Researcher: The target is a cupin domain-containing protein from Oceanospirillaceae: MTRIDLIKMEGARVARISLAPGEISPNHYHTEVVENVVCLAGKLEIRFDDSSKTEVLVPGNIYEIKPEEPHFLINLCDSTSEYLLVQKGAYDFVPAQ

The starting nanobody, numbered sequentially along its chain, is: QVQLQESGGGLVQPGGSLRLSCSASGSTFNLNNMGWYRQALGKQRELVANISPRGSTLYIDSVKGRFTISRDNAKNMVYLQMNSLKPEDTAVYFCNAMVLDEDDPELLTYYWGQGTQVTVSS

This is the structural model for those sequences.
Amino acid sequence: MTRIDLIKMEGARVARISLAPGEISPNHYHTEVVENVVCLAGKLEIRFDDSSKTEVLVPGNIYEIKPEEPHFLINLCDSTSEYLLVQKGAYDFVPAQ
Amino acid sequence: QVQLQESGGGLVQPGGSLRLSCSASGSTFNLNNMGWYRQALGKQRELVANISPRGSTLYIDSVKGRFTISRDNAKNMVYLQMNSLKPEDTAVYFCNAMVLDEDDPELLTYYWGQGTQVTVSS
């Protein structure tokens, strides 16, 4: 997993993230941040930890994750997947339990 | 630091079952996604199954319906119940912990056990 910060300022963050095959993002939530996940390459699955809900993203798809929704992303492809993470709000990072 | 120890591998006939166990040590087990990976001879290590801290599970297509990943957070244990085993399931199976990175909590460090051999032969 790699992360390149494009914008990092008060109330707004934008990063490009790459996941190798089978890699995940951290299982976490934010208390105030609204996240938009923009798939750039490969195929991504968003898993919501407190439900059976899943969302599949292919390049060009966008999904909005609300505050207080524990989640992680996983790359189920045999190649690298990439996404843009757009975060708006007062930043925190809460590991999911 | 996380330390992982697998057990339960062995030789089994096609159609048989095995249950793999993984004991984990570390203060953050309850926060970690846990997984099973496998590596067949001459192939790259591949994901088999993932389980979240709250028990949400995910499987690759080739094992879906046959394998079940589970966890016991009170005992720091992860399991893989493997049913209807096929010769294609022959591999070294690795327990894996996906732990928040010390320097950047938005990244993960992957920890691996030593592996346990599963052999399915007629």
């Amino acid at each position: 997993m790699t992360r390149i910060d494009l914008i990092k300022m008060e109330g707004a963050r934008v990063a490009r993230i790459s996941l190798a095959p089978g890699e995940i993002s951290p299982n976490h939530y934010h208390t105030e941040v609204v996240e938009n996940v923009v798939c750039l390459a490969g195929k991504l699955e968003i898993r919501f930890d407190d439900s059976s809900k899943t969302e599949v993203l292919v390049p060009g798809n966008i999904y909005e994750i609300k505050p207080e929704e524990p989640h992680f992303l996983i790359n189920l492809c045999d190649s690298t997947s990439e996404y843009l993470l757009v975060q708006k709000g007062a930043y925190d990072f809460v590991p999911a339990q | 630091q996380v330390q992982l120890q697998e057990s339960g591998g062995g030789l089994v006939q096609p159609g048989g079952s095995l249950r793999l166990s993984c004991s984990a040590s570390g203060s953050t087990f309850n926060l970690n996604n846990m997984g099973w990976y496998r590596q067949a001879l001459g192939k790259q290590r591949e994901l088999v199954a993932n389980i979240s801290p709250r028990g949400s599970t995910l499987y690759i297509d080739s094992v879906k319906g046959r394998f079940t990943i589970s966890r016991d957070n009170a005992k720091n244990m992860v399991y893989l119940q493997m049913n209807s085993l096929k010769p294609e399931d022959t591999a070294v199976y690795f327990c894996n912990a996906m732990v928040l990175d010390e320097d950047d909590p938005e990244l993960l460090t992957y920890y691996w056990g030593q592996g346990t051999q599963v052999t399915v032969s007629s």

Modeller: All structures and binding effects here are predicted by computation, and none is measured.

Researcher: The first candidate is L58->I in CDR2, where the leucine rests against target R47, I74 and L76. What happens?

Modeller: Predicted affinity is higher, so this becomes the reference. Isoleucine keeps those neighbours and adds target F72, while binder R54 reaches target D50. The branched side chain probably fits this largely hydrophobic strand surface better.

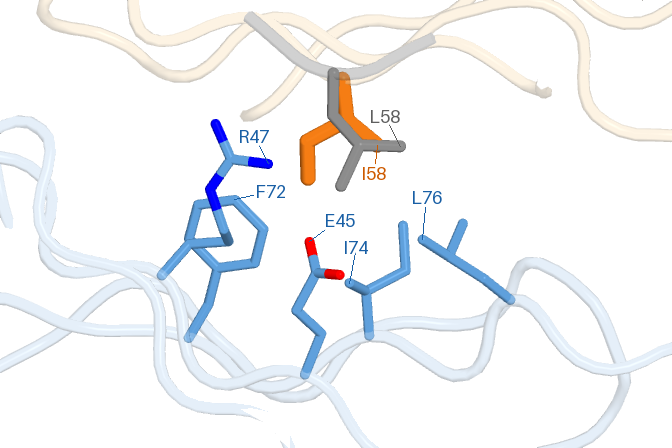
L58->I beside target R47, F72, I74 and L76, with the old side chain gray, the new one orange and target residues blue. Each close-up shows one of several predicted models, with close polar atoms joined by dashes; the text counts only contacts that most of the models share.

Researcher: What about L108->V in CDR3? That leucine lies on target I24 and P26.

Modeller: It is predicted to weaken binding, so the reference stays. Valine trades I24 for target M1, and the nanobody shifts. Binder L31, N33 and L47 lose contacts, and binder D104 approaches the like charge of target D5, which may add to the cost.

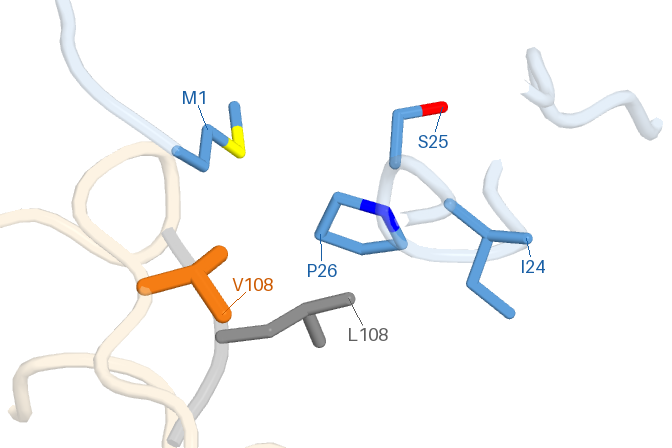
L108->V with target M1, I24, S25 and P26.

Researcher: Take N50->L/I58->Y, both in CDR2. N50 only grazes target I24, F72 and I74, while I58 meets R47, F72, I74 and L76.

Modeller: The modelled interface deteriorates, and neither is kept. L50 reaches target I74, but Y58 gives up R47 and F72, and binder R54 loses target D50. The two larger side chains may compete around I74, though their effects cannot be separated.

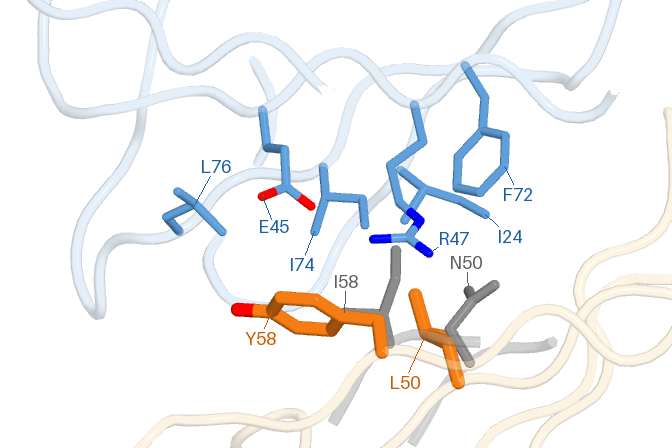
N50->L/I58->Y with target I24, R47, F72, I74 and L76.

Researcher: In CDR1, N33 touches target I24 and hydrogen-bonds to N27. How does N33->Q fare?

Modeller: It is predicted to be harmful and is dropped. Glutamine keeps I24 and gains F72, but the bond to N27 goes, as does binder L100's contact with target F93. In this setting, the longer amide seems to lack a polar partner.

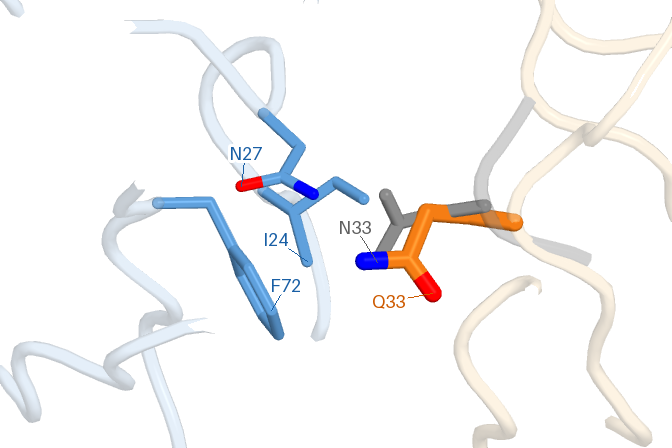
N33->Q with target I24, N27 and F72.

Researcher: And N33->Q/S56->N? The added mutation replaces a CDR2 serine that hydrogen-bonds to target R47.

Modeller: Predicted affinity is lower than the reference's, so both are set aside. Q33 touches only target I24. N56 bonds to the side chain and backbone of target D49, but neither it nor binder T57 now bonds to R47. Losing that hold plausibly matters, although N33->Q is unfavorable by itself too.

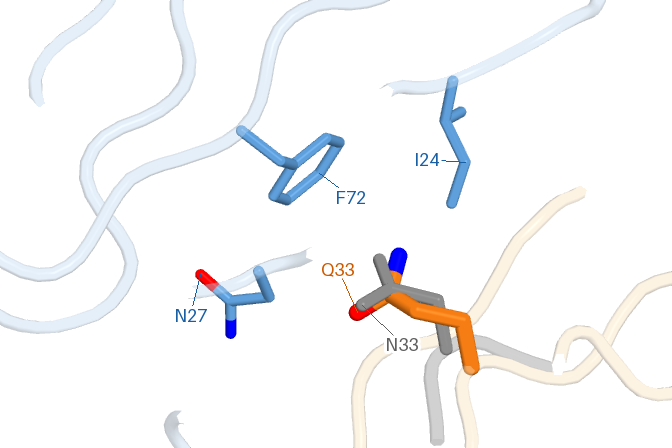
N33->Q, from N33->Q/S56->N, with target I24, N27 and F72.

Researcher: Next is S52->Y/P105->H. In CDR2, S52 bonds to target D49 and touches F72; in CDR3, P105 sits against F93.

Modeller: The pair is predicted to weaken binding greatly and is discarded. H105 still meets F93, while Y52 contacts N27 and F72 without the D49 bond. The nanobody moves, and binder L31, N33 and R54 lose contacts. Tyrosine may be too bulky here, but the proline's lost rigidity could also count.

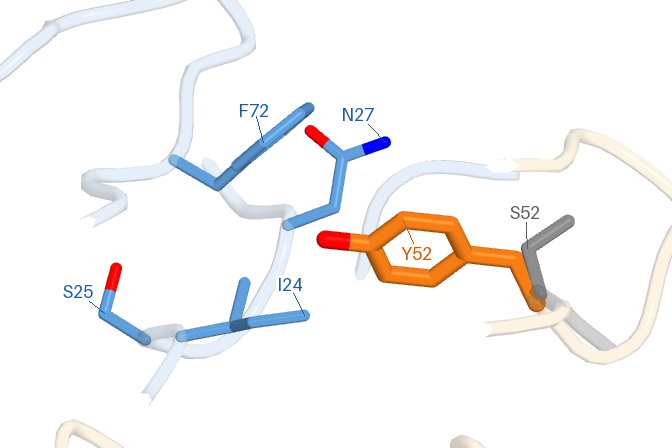
S52->Y with target I24, S25, N27 and F72, with the old binder laid onto the new pose.

Researcher: What does L31->H/L100->M do? L31 in CDR1 touches target Q97, and L100 in CDR3 covers P26, F93 and P95.

Modeller: It is predicted to be harmless, with no real gain, so the reference stands. Both replacements keep the same partners. Flexible, nonpolar methionine can presumably cover the prolines and aromatic ring much as leucine does.

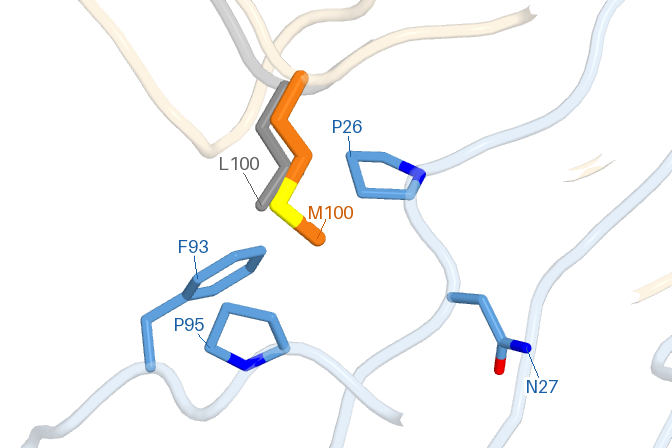
L100->M, from L31->H/L100->M, with target P26, N27, F93 and P95.

Researcher: Now I58->Y/L108->V. I58 still contacts target R47, F72, I74 and L76, and L108 contacts I24 and P26.

Modeller: The modelled interface improves, and both enter the reference. Y58 spans R47, I74 and L76, and V108 meets M1 and P26. Binder N32 gains a hydrogen bond to target N27's backbone and framework Y37 settles against target G22, although binder L31, N33 and R54 lose contacts. Since L108->V alone is unfavorable, the tyrosine may support an arrangement that suits the valine.

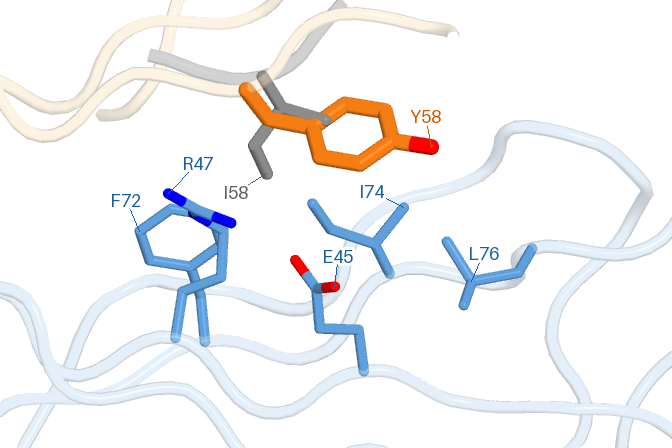
I58->Y, from I58->Y/L108->V, with target R47, F72, I74 and L76.

Researcher: How about N50->T/L100->M? N50 now lies against target I24, and L100 against P26 and P95.

Modeller: Predicted affinity is far lower, and neither is retained. The complex has no reliably predicted arrangement, so contacts cannot explain it. Methionine's earlier tolerance casts suspicion on T50, but that comes from a different background.

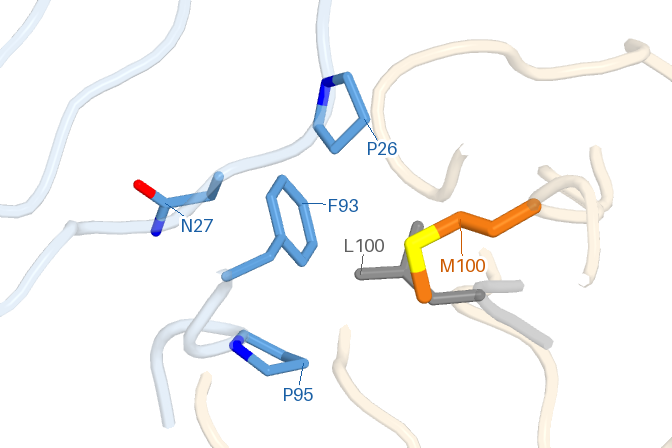
L100->M, from N50->T/L100->M, with target P26, N27, F93 and P95.

Researcher: Consider T57->I/M98->Y. The backbone of T57 in CDR2 bonds to target R47, and M98 in CDR3 lies along I24, S25 and P26.

Modeller: This is predicted to be very harmful, leaving the reference unchanged. I57 keeps the backbone bond. Y98 touches I24 and bonds to its backbone but leaves S25 and P26, and binder R54 loses its bond to target Q97. A rigid ring may follow this loop less well than methionine, though I57 could share the blame.

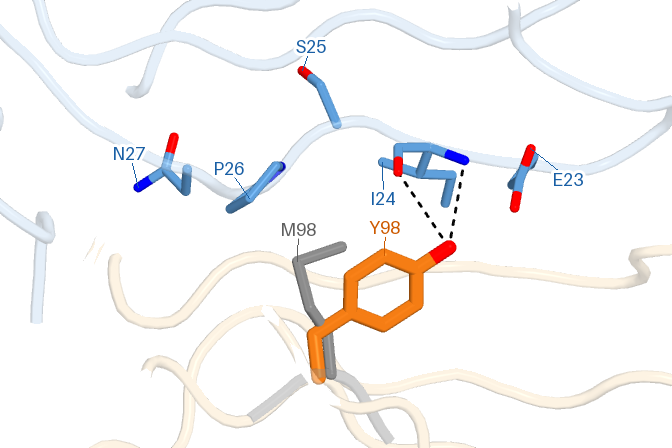
M98->Y with target E23, I24, S25, P26 and N27.

Researcher: What of S56->N/L107->F? S56 now touches target D49, and L107 in CDR3 has no consistent partner.

Modeller: Together they are predicted to strengthen binding, and both carry forward. This time N56 bonds to target R47 and the backbone of F48, while touching D49 and F72. F107 lies against target R3, and binder Y110 gains target M1. An amide bridging two strand residues and a ring beside an arginine are both plausible contributors.

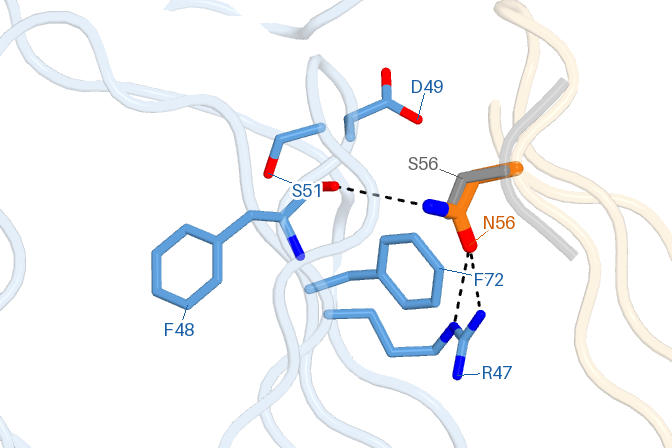
S56->N with target R47, F48, D49, S51 and F72.

Researcher: Then N33->Q/P53->I. N33 now only brushes target I24, N27 and F72, while P53 in CDR2 touches Q97.

Modeller: The pair is predicted to be helpful and becomes the reference. Q33 contacts I24 and F72 and bonds to the backbone of S25. I53 and binder R54 meet target A96, although R54 loses a salt bridge to D49. Unlike before, there is no N33 hydrogen bond to sacrifice and glutamine finds a polar partner, which may explain the reversal. I53 may contribute too.

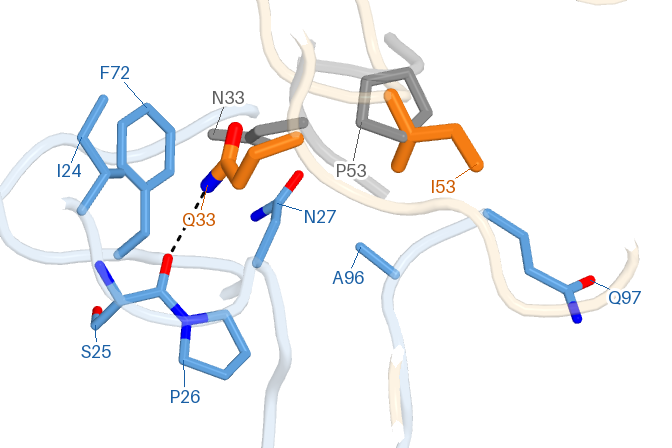
N33->Q/P53->I with target I24, S25, F72, A96 and Q97.

Researcher: What follows from N32->Y/S52->D? N32 in CDR1 bonds to target N27's backbone, and S52 bonds to D49 while touching N27 and F72.

Modeller: The modelled interface deteriorates sharply, so both are dropped. Y32 gains contacts with target P26, P95 and A96, but D52 loses the D49 bond and hardly reaches the target. Binder Q33 also leaves I24, S25 and F72. Repulsion between D52 and target D49 is a plausible cause, though tyrosine might also displace Q33.

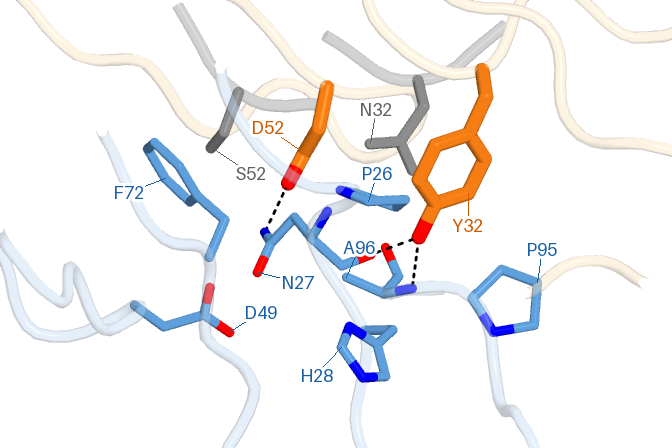
N32->Y/S52->D with target P26, N27, D49, F72, P95 and A96.

Researcher: And N56->Y alone? The asparagine bonds to target R47 and F48's backbone, and touches F72.

Modeller: Predicted affinity is lower, so asparagine stays. Tyrosine lies against target D49 and S51 and bonds to D49's backbone, abandoning the old partners. Binder S52 loses its D49 bond too. The ring probably cannot fit where the compact amide does.

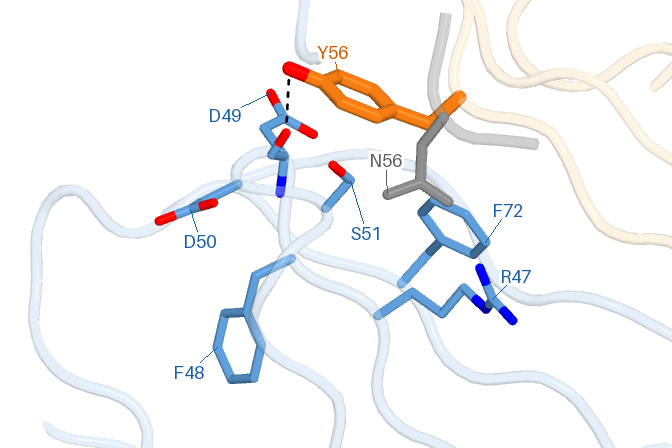
N56->Y with target R47, F48, D49, S51 and F72.

Researcher: Take T57->N/Y58->N. T57 has its backbone bond to target R47, and Y58 covers R47, I74 and L76.

Modeller: This is predicted to weaken binding and is not kept. N57 makes no lasting contact, and N58 bonds to R47 but leaves I74 and L76. A small polar residue likely covers that hydrophobic patch poorly, and the lost backbone bond may add to the cost.

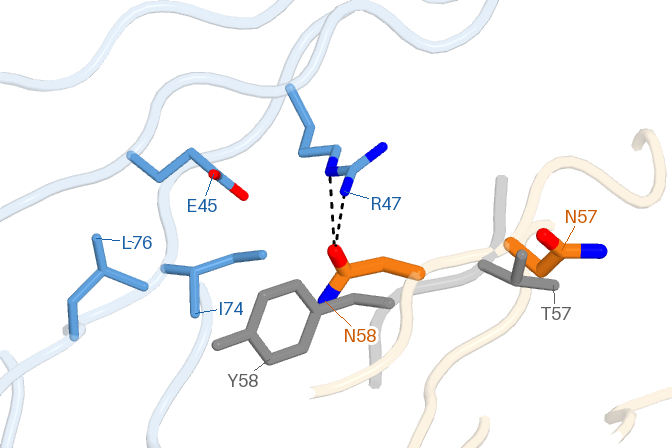
T57->N/Y58->N with target E45, R47, I74 and L76.

Researcher: What about Y58->F, at that same patch of target R47, I74 and L76?

Modeller: Predicted affinity is essentially unchanged, and the reference keeps tyrosine. Phenylalanine has the same partners, suggesting that the ring matters and the hydroxyl adds little.

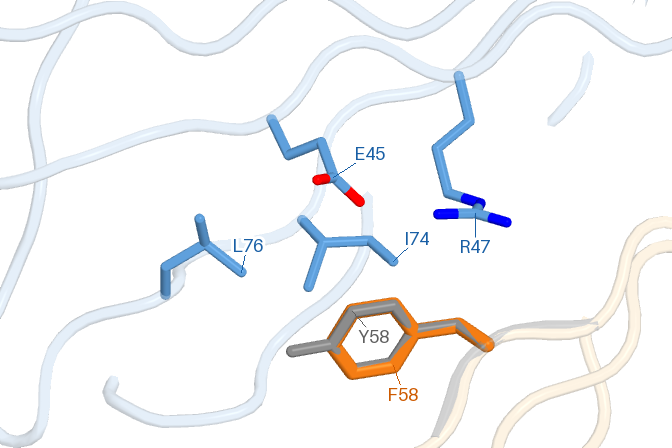
Y58->F with target E45, R47, I74 and L76.

Researcher: Which design comes out best overall?

Modeller: The one carrying N33->Q/P53->I/S56->N/L58->Y/L107->F/L108->V, with a confidently modelled interface and far higher predicted affinity than the start: QVQLQESGGGLVQPGGSLRLSCSASGSTFNLNQMGWYRQALGKQRELVANISIRGNTYYIDSVKGRFTISRDNAKNMVYLQMNSLKPEDTAVYFCNAMVLDEDDPEFVTYYWGQGTQVTVSS

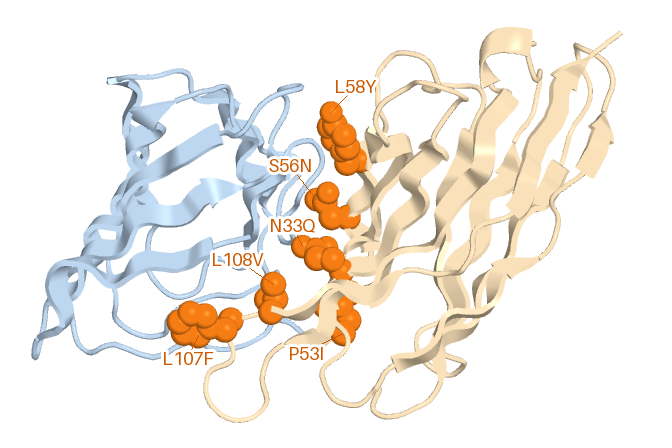
The whole final complex, with the target pale blue, the binder pale orange and side chains that differ from the start as orange spheres.

Researcher: What does this target want from a binder?

Modeller: On the target's strands, the predictions favor an aromatic ring at binder position 58 over R47, I74 and L76, an amide at 56 bonding to R47 and F48, and the backbone bond from 57. Nearby, they favor a small, neutral hydrogen-bonding residue at 52 facing target D49, with binder R54 pairing with target D50.

Along the target's G22 to N27 loop, they favor backbone hydrogen bonds from binder N32, Q33, Y37 and Y110, with nonpolar side chains at 98, 100 and 108 around target P26. Binder I53 meets target A96, F107 meets R3, and E106 pairs with R13 and Y91, though none is tested alone.

They disfavor tyrosine at 56. With less certainty, because the mutations come in pairs, they disfavor bulk or negative charge at 52, replacing N50, a ring at 98 and a small polar residue at 58. Q33 and V108 are favored only in the right company, so a mutation is best judged together with the rest of the binder.